The target is an AlpA family transcriptional regulator from Bradyrhizobium.

Target sequence: MATRPEITGRKTQSTVTLMAYSIEQFCQAHGISIDLYFKMQRQGLGPATMKVGSRTLISVEAAAAWRRERESDAKNFTAAE

Starting nanobody, numbered sequentially along its chain: EVQLLESGGGEVQPGGSLRLSCAASGFTFSSSAMSWYRQAPGKQREWVSTITSSGRIYYAESVKGRFTISRDNAKNTLYLQMSSLRAEDTAVYYCAKFVFYRSRDTGRWHLSAYWGQGTLVTVKP

This is the structural model for those sequences.
């Protein structure tokens, strides 16, 4: 039985290494809103995606490539005013 | 300092072609995704095309099959080859380098951009 921390009472949860993110998982893992994700995708600035049935997934490799490109675009900033 | 300078705009007849260039400096061009946008008079700026650092290419539906984006990393230059031009393509064209940053106030990531001055493309009716 996989443990899921949200379940009533004690649970053991198997760990699974994700090979792909859902859109929601990608956004959560990278600290971006879903709205920002779709804004980026509409402009060719989001990660590469793959379709599995009706689902859109982002492979770990595509997410990593996206992060590397964003790091090159990153600007150190001080506090927002 | 990021600098972007577009050139190559002009007047052209319908069905004609133009090639736009964007000279870039002040950042590592070869590692950046680069985009073209355009703004027609009285309209919001709209996305045209993006080329990623790996060479992956995306187009707005309105320009697919007519426009070709490319980059020359040795010359730090972004290009847009426009063909089969139509009156509705009349706009100021901008190249853009996006900046991904984290707001201290919210802790959230945001997207902003550096823009060039723009180059005017006029397709005569």
């Amino acid at each position: 039985m996989a443990t899921r921390p949200e379940i009533t009472g004690r649970k053991t949860q198997s760990t699974v290494t994700l090979m792909a993110y859902s859109i929601e998982q990608f956004c959560q893992a990278h600290g971006i809103s879903i709205d920002l994700y779709f804004k980026m995708q509409r402009q060719g600035l989001g990660p590469a995606t793959m379709k599995v049935g009706s689902r859109t997934l982002i492979s770990v490799e595509a997410a990593a490539a996206w992060r590397r490109e964003r790091e090159s675009d990153a600007k150190n900033f001080t506090a927002a005013e | 300092e990021v600098q972007l300078l577009e050139s190559g705009g002009g007047e052209v007849q319908p069905g004609g072609s133009l090639r736009l260039s964007c000279a870039a400096s002040g950042f590592t061009f070869s590692s950046s995704a680069m985009s073209w946008y355009r703004q027609a008079p009285g309209k919001q700026r709209e996305w045209v095309s993006t080329i990623t650092s790996s060479g992956r290419i995306y187009y707005a539906e309105s320009v697919k099959g007519r426009f070709t984006i490319s980059r020359d990393n040795a010359k730090n230059t972004l290009y847009l080859q426009m063909s089969s031009l139509r009156a509705e393509d009349t706009a100021v064209y901008y190249c853009a380098k996006f900046v991904f940053y984290r707001s201290r106030d919210t802790g959230r990531w945001h997207l902003s951009a550096y823009w060039g001055q723009g180059t005017l493309v006029t397709v005569k009716p």

Every structure and every change in binding here is predicted by computation rather than measured.

## Trial 1: A33G and F100L

Problem: The A33G, F100L variant and the starting design are predicted to bind about equally. True or false?

Solution: False; the variant is predicted to bind worse, so the start remains the working design. Binder Ala33 hydrogen-bonds through its backbone to target Glu69, while binder Phe100 rests against target Trp66 and Arg70 and shares a backbone hydrogen bond with Asp73. The variant cannot be placed reliably on the target, and neither edit can be blamed alone.

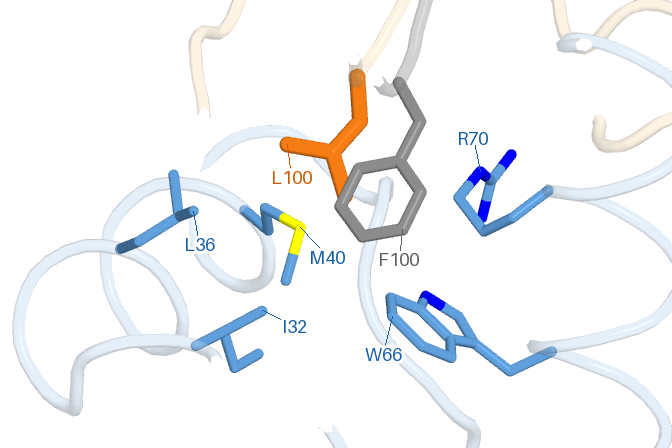
F100L near target Met40, Trp66 and Arg70, with the old side chain gray, the new one orange and target residues blue. Each close-up shows one of several predicted models, with close polar atoms joined by dashes; the text follows the consensus of the predictions, so the two can differ.

## Trial 2: S31G and F98N

Problem: How would you characterise the predicted effect of S31G with F98N?

Solution: Favourable: modelled binding improves, and both edits are kept. Binder residue 31 loses its backbone hydrogen bond to target Ser72, Asn98 lies against target Leu45 as phenylalanine did, and binder Leu111 gains contact with target Lys39. These shifts do not reveal which edit helps.

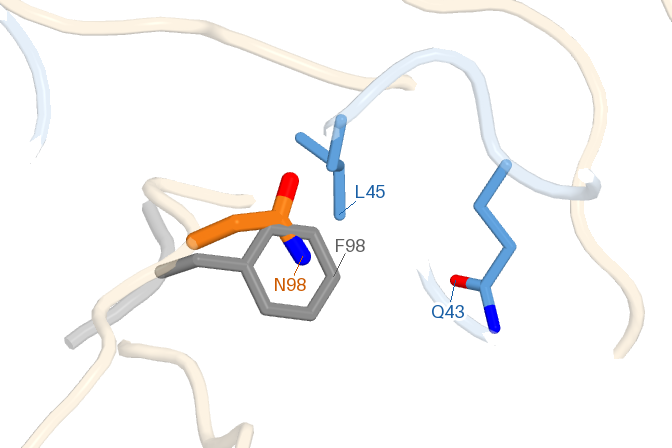
F98N beside target Gln43 and Leu45.

## Trial 3: N98H and H110G

Problem: So if we introduce N98H and H110G, does predicted binding go down?

Solution: No, it goes up, and both edits join the working design. Binder residue 98 still meets target Leu45, and residue 110 still only grazes target Leu36. Elsewhere, binder Thr52 replaces Ser53 as a partner of target Glu69, binder Gly31 gains a backbone hydrogen bond to target Asn76, and binder Trp47 reaches target Gly44. The benefit may therefore be indirect.

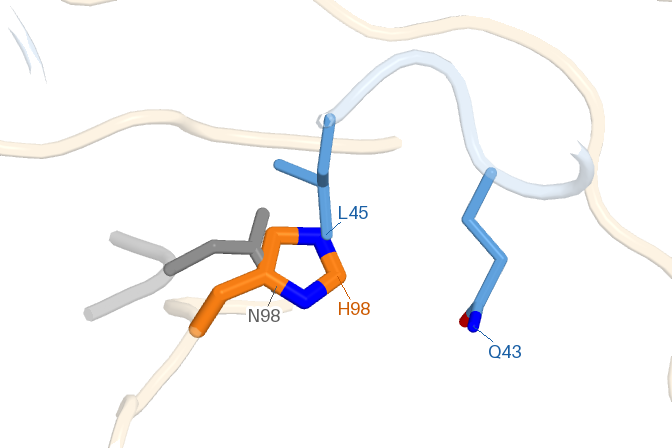
N98H beside target Gln43 and Leu45.

## Trial 4: T50L and L111W

Problem: What happens to modelled binding if we go with T50L and L111W?

Solution: It gets far weaker, and neither edit is kept. Binder Thr50 hydrogen-bonds to the backbone of target Gln43 and sits against Gly44, while binder Leu111 contacts target Lys39 and Leu45. Both replacements are bulkier, and leucine lacks threonine's hydroxyl. Crowding is plausible, but the variant yields no dependable bound structure to confirm it.

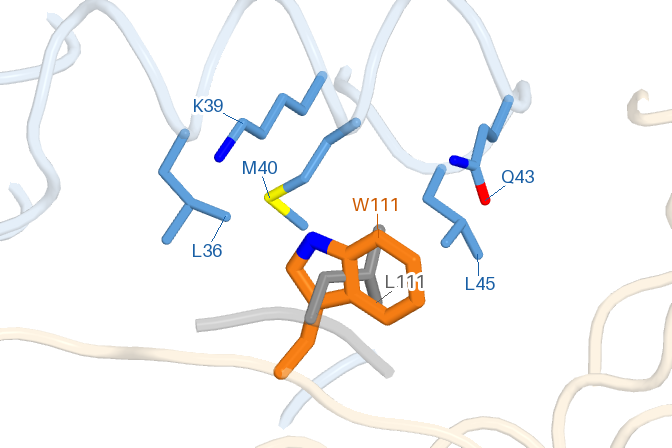
L111W among target Leu36, Lys39, Met40, Gln43 and Leu45.

## Trial 5: T50H

Problem: What does T50H do to the binder's predicted affinity?

Solution: It lowers it sharply, so Thr50 stays. Again, no trustworthy binding arrangement emerges, but this time position 50 alone is responsible. A small hydroxyl-bearing side chain probably suits the close approach to the target backbone at Gln43 and Gly44, where a histidine ring, or the earlier leucine, may not fit.

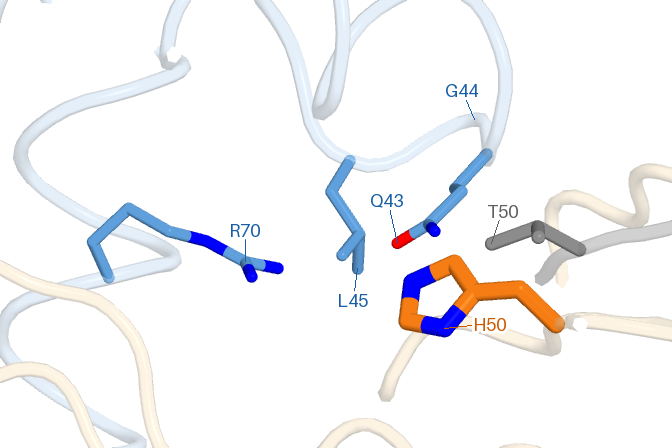
T50H near target Gln43, Gly44 and Leu45.

## Trial 6: Y58N

Problem: The Y58N variant and the working design are predicted to bind about equally. True or false?

Solution: False; the variant is predicted to bind better, and Asn58 is carried forward. Both side chains lie against target Gly44, while the backbone of binder Gly31 switches from target Asn76 to the backbone of Asp73. A compact polar residue may suit the exposed backbone of the target's Gly44 loop, although Asn58 shows no new hydrogen bond.

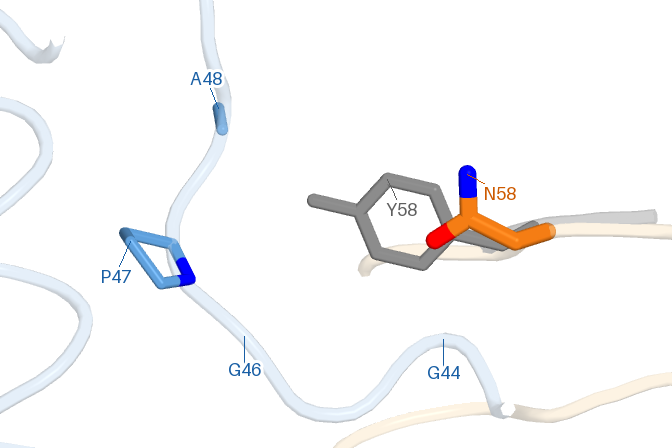
Y58N beside target Gly44, Gly46, Pro47 and Ala48.

## Trial 7: N58L

Problem: How would you characterise the effect of N58L on computed binding?

Solution: Unfavourable: predicted binding suffers, so Asn58 remains. Leucine keeps the contact with target Gly44, but binder Phe100 loses touch with target Met40. Since leucine is close to asparagine in size, and both it and tyrosine fare worse, polarity seems to matter here and not size alone.

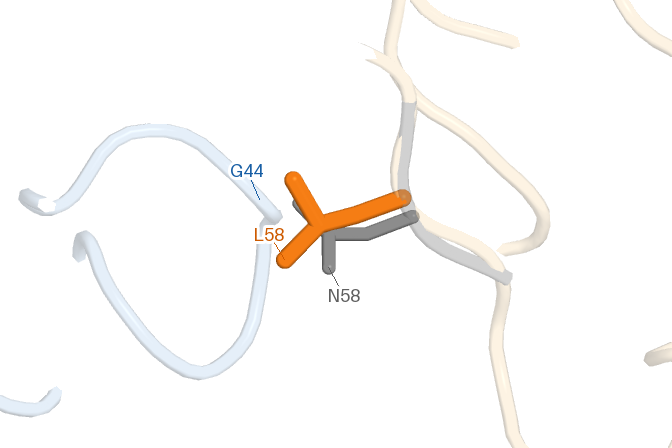
N58L beside target Gly44.

## Trial 8: F100A

Problem: So if we introduce F100A, does predicted binding go down?

Solution: Yes, it drops, and Phe100 stays. In the working design its ring nestles against target Met40, Arg70 and Phe77, whereas alanine merely brushes Phe77. Binder Leu111 also loses its backbone hydrogen bond to target Lys39. A methyl group is probably too small to cover this largely nonpolar patch.

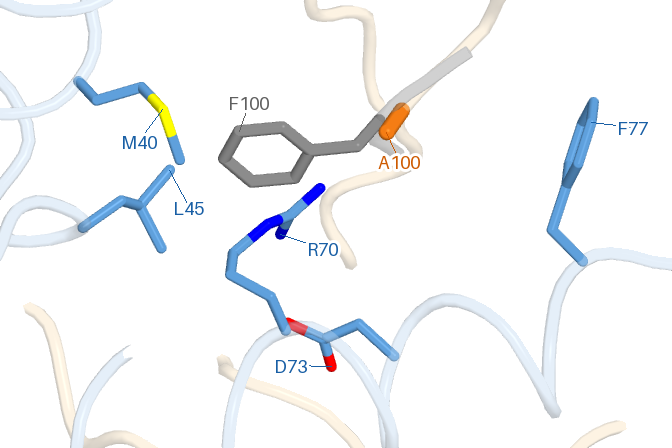
F100A among target Met40, Arg70 and Phe77.

## Trial 9: T52A and F100P

Problem: What happens to computed binding if we go with T52A and F100P?

Solution: It gets weaker, and both edits are dropped. Binder Ala52 still touches target Glu69 but has no hydroxyl to bond with it. Binder Pro100 loses target Met40 and Arg70 and scarcely reaches Phe77, and hydrogen bonds rearrange in the binder's CDR1 loop. The loss at position 100 resembles that with alanine, though either edit could contribute.

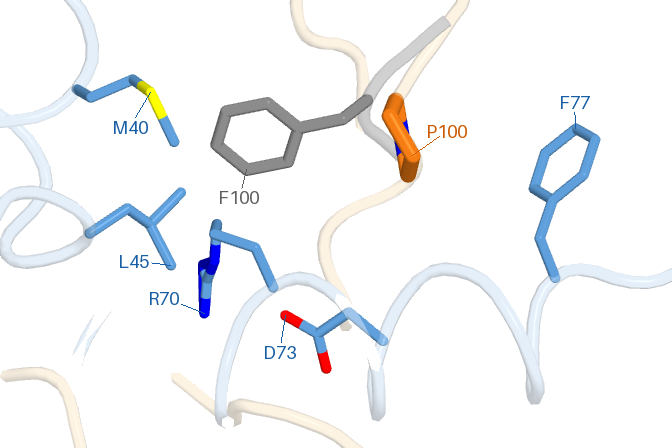
F100P among target Met40, Arg70 and Phe77.

## Trial 10: G31R and H98N

Problem: What do G31R and H98N do to predicted affinity?

Solution: Nothing meaningful, so the working design stands. Binder Arg31 trades the backbone bond with target Asp73 for hydrogen bonds to Ser72, and lies against target Ser72 and Lys75. Repulsion from that lysine's positive charge might offset the new contacts. Binder Asn98 meets target Leu45 as histidine does.

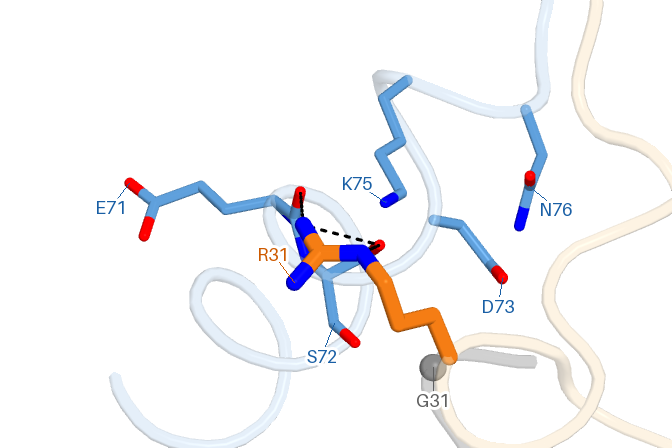
G31R near target Ser72, Asp73 and Lys75.

## Trial 11: R56N

Problem: The R56N variant and the working design are predicted to bind about equally. True or false?

Solution: False; the variant is predicted to bind far worse, and Arg56 stays. In the working design this arginine forms a salt bridge with target Glu69 and a hydrogen bond to the backbone of target Gly46. Asparagine, shorter and uncharged, makes neither. Binder Thr28 and Gly31 also lose backbone bonds to the target, suggesting that Arg56 helps seat the wider interface.

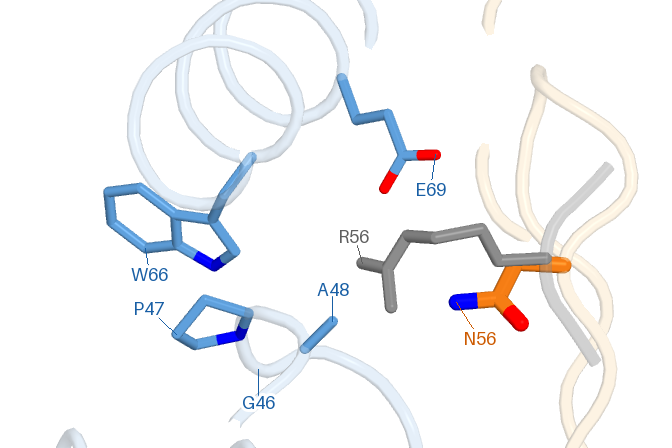
R56N near target Gly46, Trp66 and Glu69.

## Trial 12: G31R

Problem: How would you characterise the predicted effect of G31R alone?

Solution: Neutral: modelled binding is essentially unaltered, and Gly31 remains. Arginine touches target Ser72 but gives up the backbone bond to Asp73, and binder Val99 loses contact with target Phe77. Since the outcome matches trial 10, histidine and asparagine appear roughly interchangeable at binder position 98.

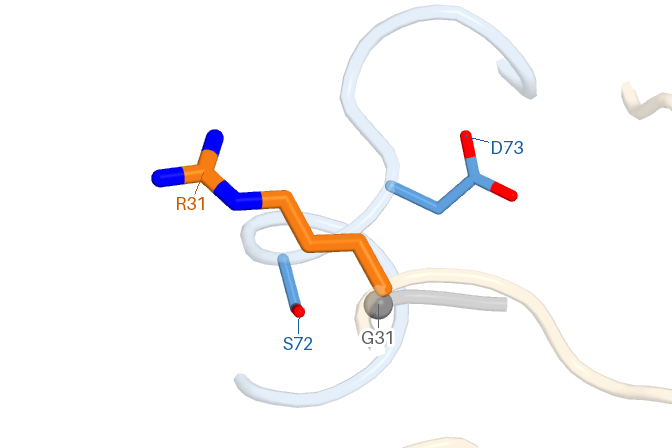
G31R beside target Ser72 and Asp73.

## Trial 13: G31N

Problem: So if we introduce G31N, does predicted binding go down?

Solution: No, it holds steady, and the working design is unchanged. Binder Asn31 preserves the backbone bond with target Asp73 and adds contact with Ser72, while binder Ser32 loses its hydrogen bond to target Asn76. Position 31 seems to accommodate quite different side chains.

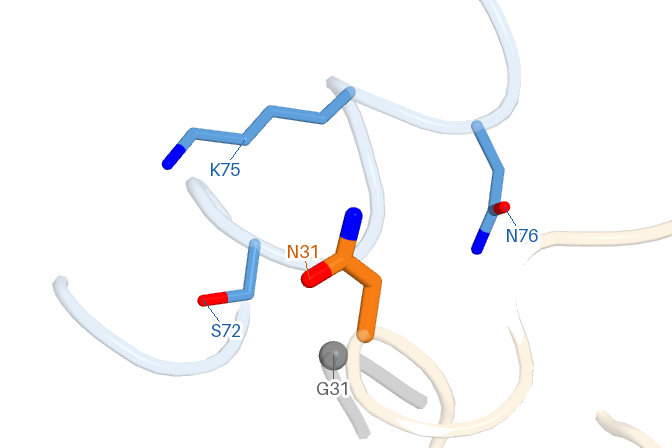
G31N near target Ser72, Lys75 and Asn76.

## Trial 14: R56Y

Problem: What happens to modelled binding if we go with R56Y?

Solution: It gets much weaker, so Arg56 is retained. Tyrosine finds no lasting contact to replace arginine's links to target Gly46 and Glu69, and binder Gly31, Ser54 and Leu111 lose interactions too. Bulk is apparently no substitute for a flexible side chain with a positive tip.

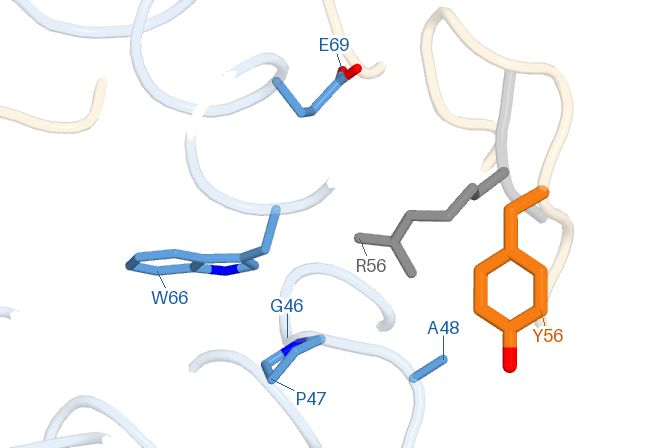
R56Y near target Gly46, Trp66 and Glu69.

## Trial 15: T28L

Problem: What does T28L do to the binder's predicted affinity?

Solution: Nothing meaningful, and Thr28 stays. Leucine keeps the backbone hydrogen bond to target Asn76, and both it and binder Phe27 now lean against that residue. A backbone bond need not depend on the side chain, which may explain the tolerance, and the added contact brings no evident benefit.

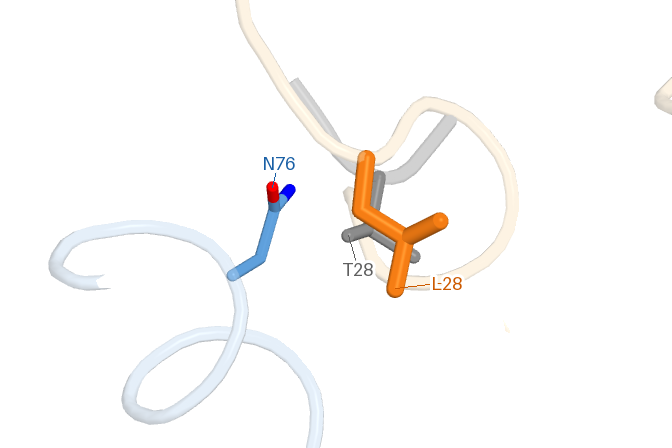
T28L beside target Asn76.

## Trial 16: T28P and R56D

Problem: The T28P, R56D variant and the working design are predicted to bind about equally. True or false?

Solution: False; predicted binding is far worse, and neither edit is kept. Binder Pro28, which has no backbone NH, loses the bond to target Asn76. Binder Asp56 makes no stable target contact, and binder Thr52 and Ser54 lose their hydrogen bonds to target Glu69, although new backbone bonds form elsewhere. Replacing Glu69's positive partner with a like charge probably hurts, in line with the other Arg56 edits, but proline may share the blame.

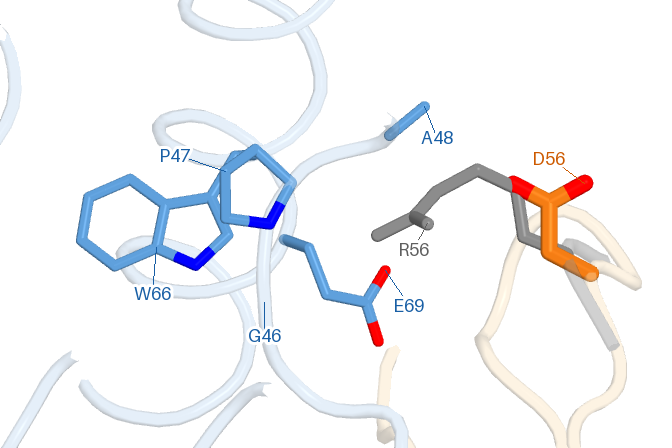
R56D near target Gly46, Trp66 and Glu69.

## Trial 17: S53N and L111Y

Problem: How would you characterise the predicted effect of S53N with L111Y?

Solution: Strongly unfavourable: computed binding falls a long way, and both edits are dropped. Where binder Ser53 hardly reaches the target, Asn53 touches Glu69 and hydrogen-bonds to Ser72. Binder Tyr111 keeps leucine's packing, adds target Leu36 and Gln43, and hydrogen-bonds to the latter, but loses the backbone bond to target Lys39. The contacts, mostly gains, do not explain so large a fall.

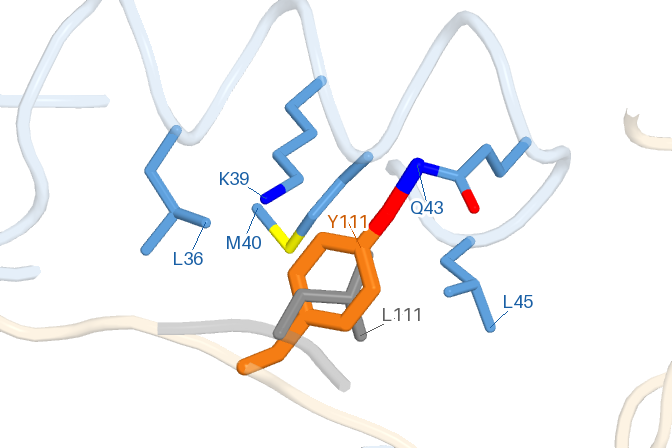
L111Y among target Leu36, Lys39, Gln43 and Leu45.

## What the target wants

The best design overall comes from trial 6. It differs from the start by S31G, Y58N, F98H and H110G, is predicted to bind far better, and has a confidently modelled interface.

Final sequence: EVQLLESGGGEVQPGGSLRLSCAASGFTFSGSAMSWYRQAPGKQREWVSTITSSGRINYAESVKGRFTISRDNAKNTLYLQMSSLRAEDTAVYYCAKHVFYRSRDTGRWGLSAYWGQGTLVTVKP

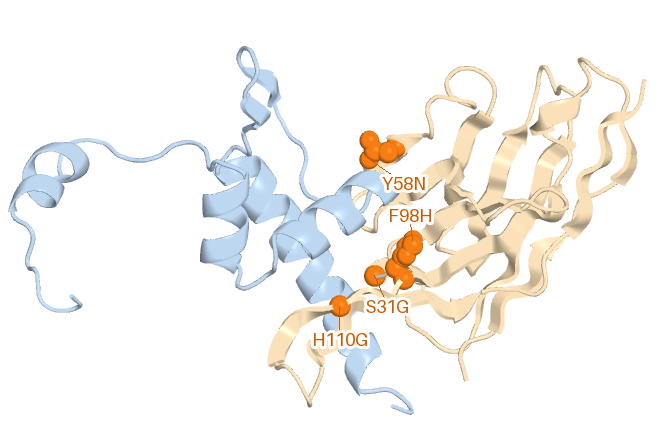
The final complex, with the target pale blue, the binder pale orange and side chains that differ from the start as orange spheres.

The predictions most strongly favour a small hydroxyl-bearing threonine at binder position 50, against target Gln43 and Gly44, and a long, positive arginine at 56, spanning target Gly46 and Glu69. They also favour an aromatic phenylalanine at 100, covering target Met40, Arg70 and Phe77, and a compact polar asparagine at 58, beside target Gly44.

Around these, binder Thr52 and Ser54 offer hydroxyls to target Glu69, and binder Leu111 lies against target Lys39 and Leu45. Binder Tyr37 and Trp47 hold target Gln43, and binder Lys97 pairs with target Asp73. None of these is edited alone, so their importance is less certain. Binder positions 28, 31 and 98 allow some variety.

The predictions argue against enlarging residue 50, replacing Arg56, shrinking Phe100 or making residue 58 more hydrophobic. Large aromatics at 111 also warrant caution, though they appear only alongside other edits. Extra contacts alone do not ensure stronger predicted binding.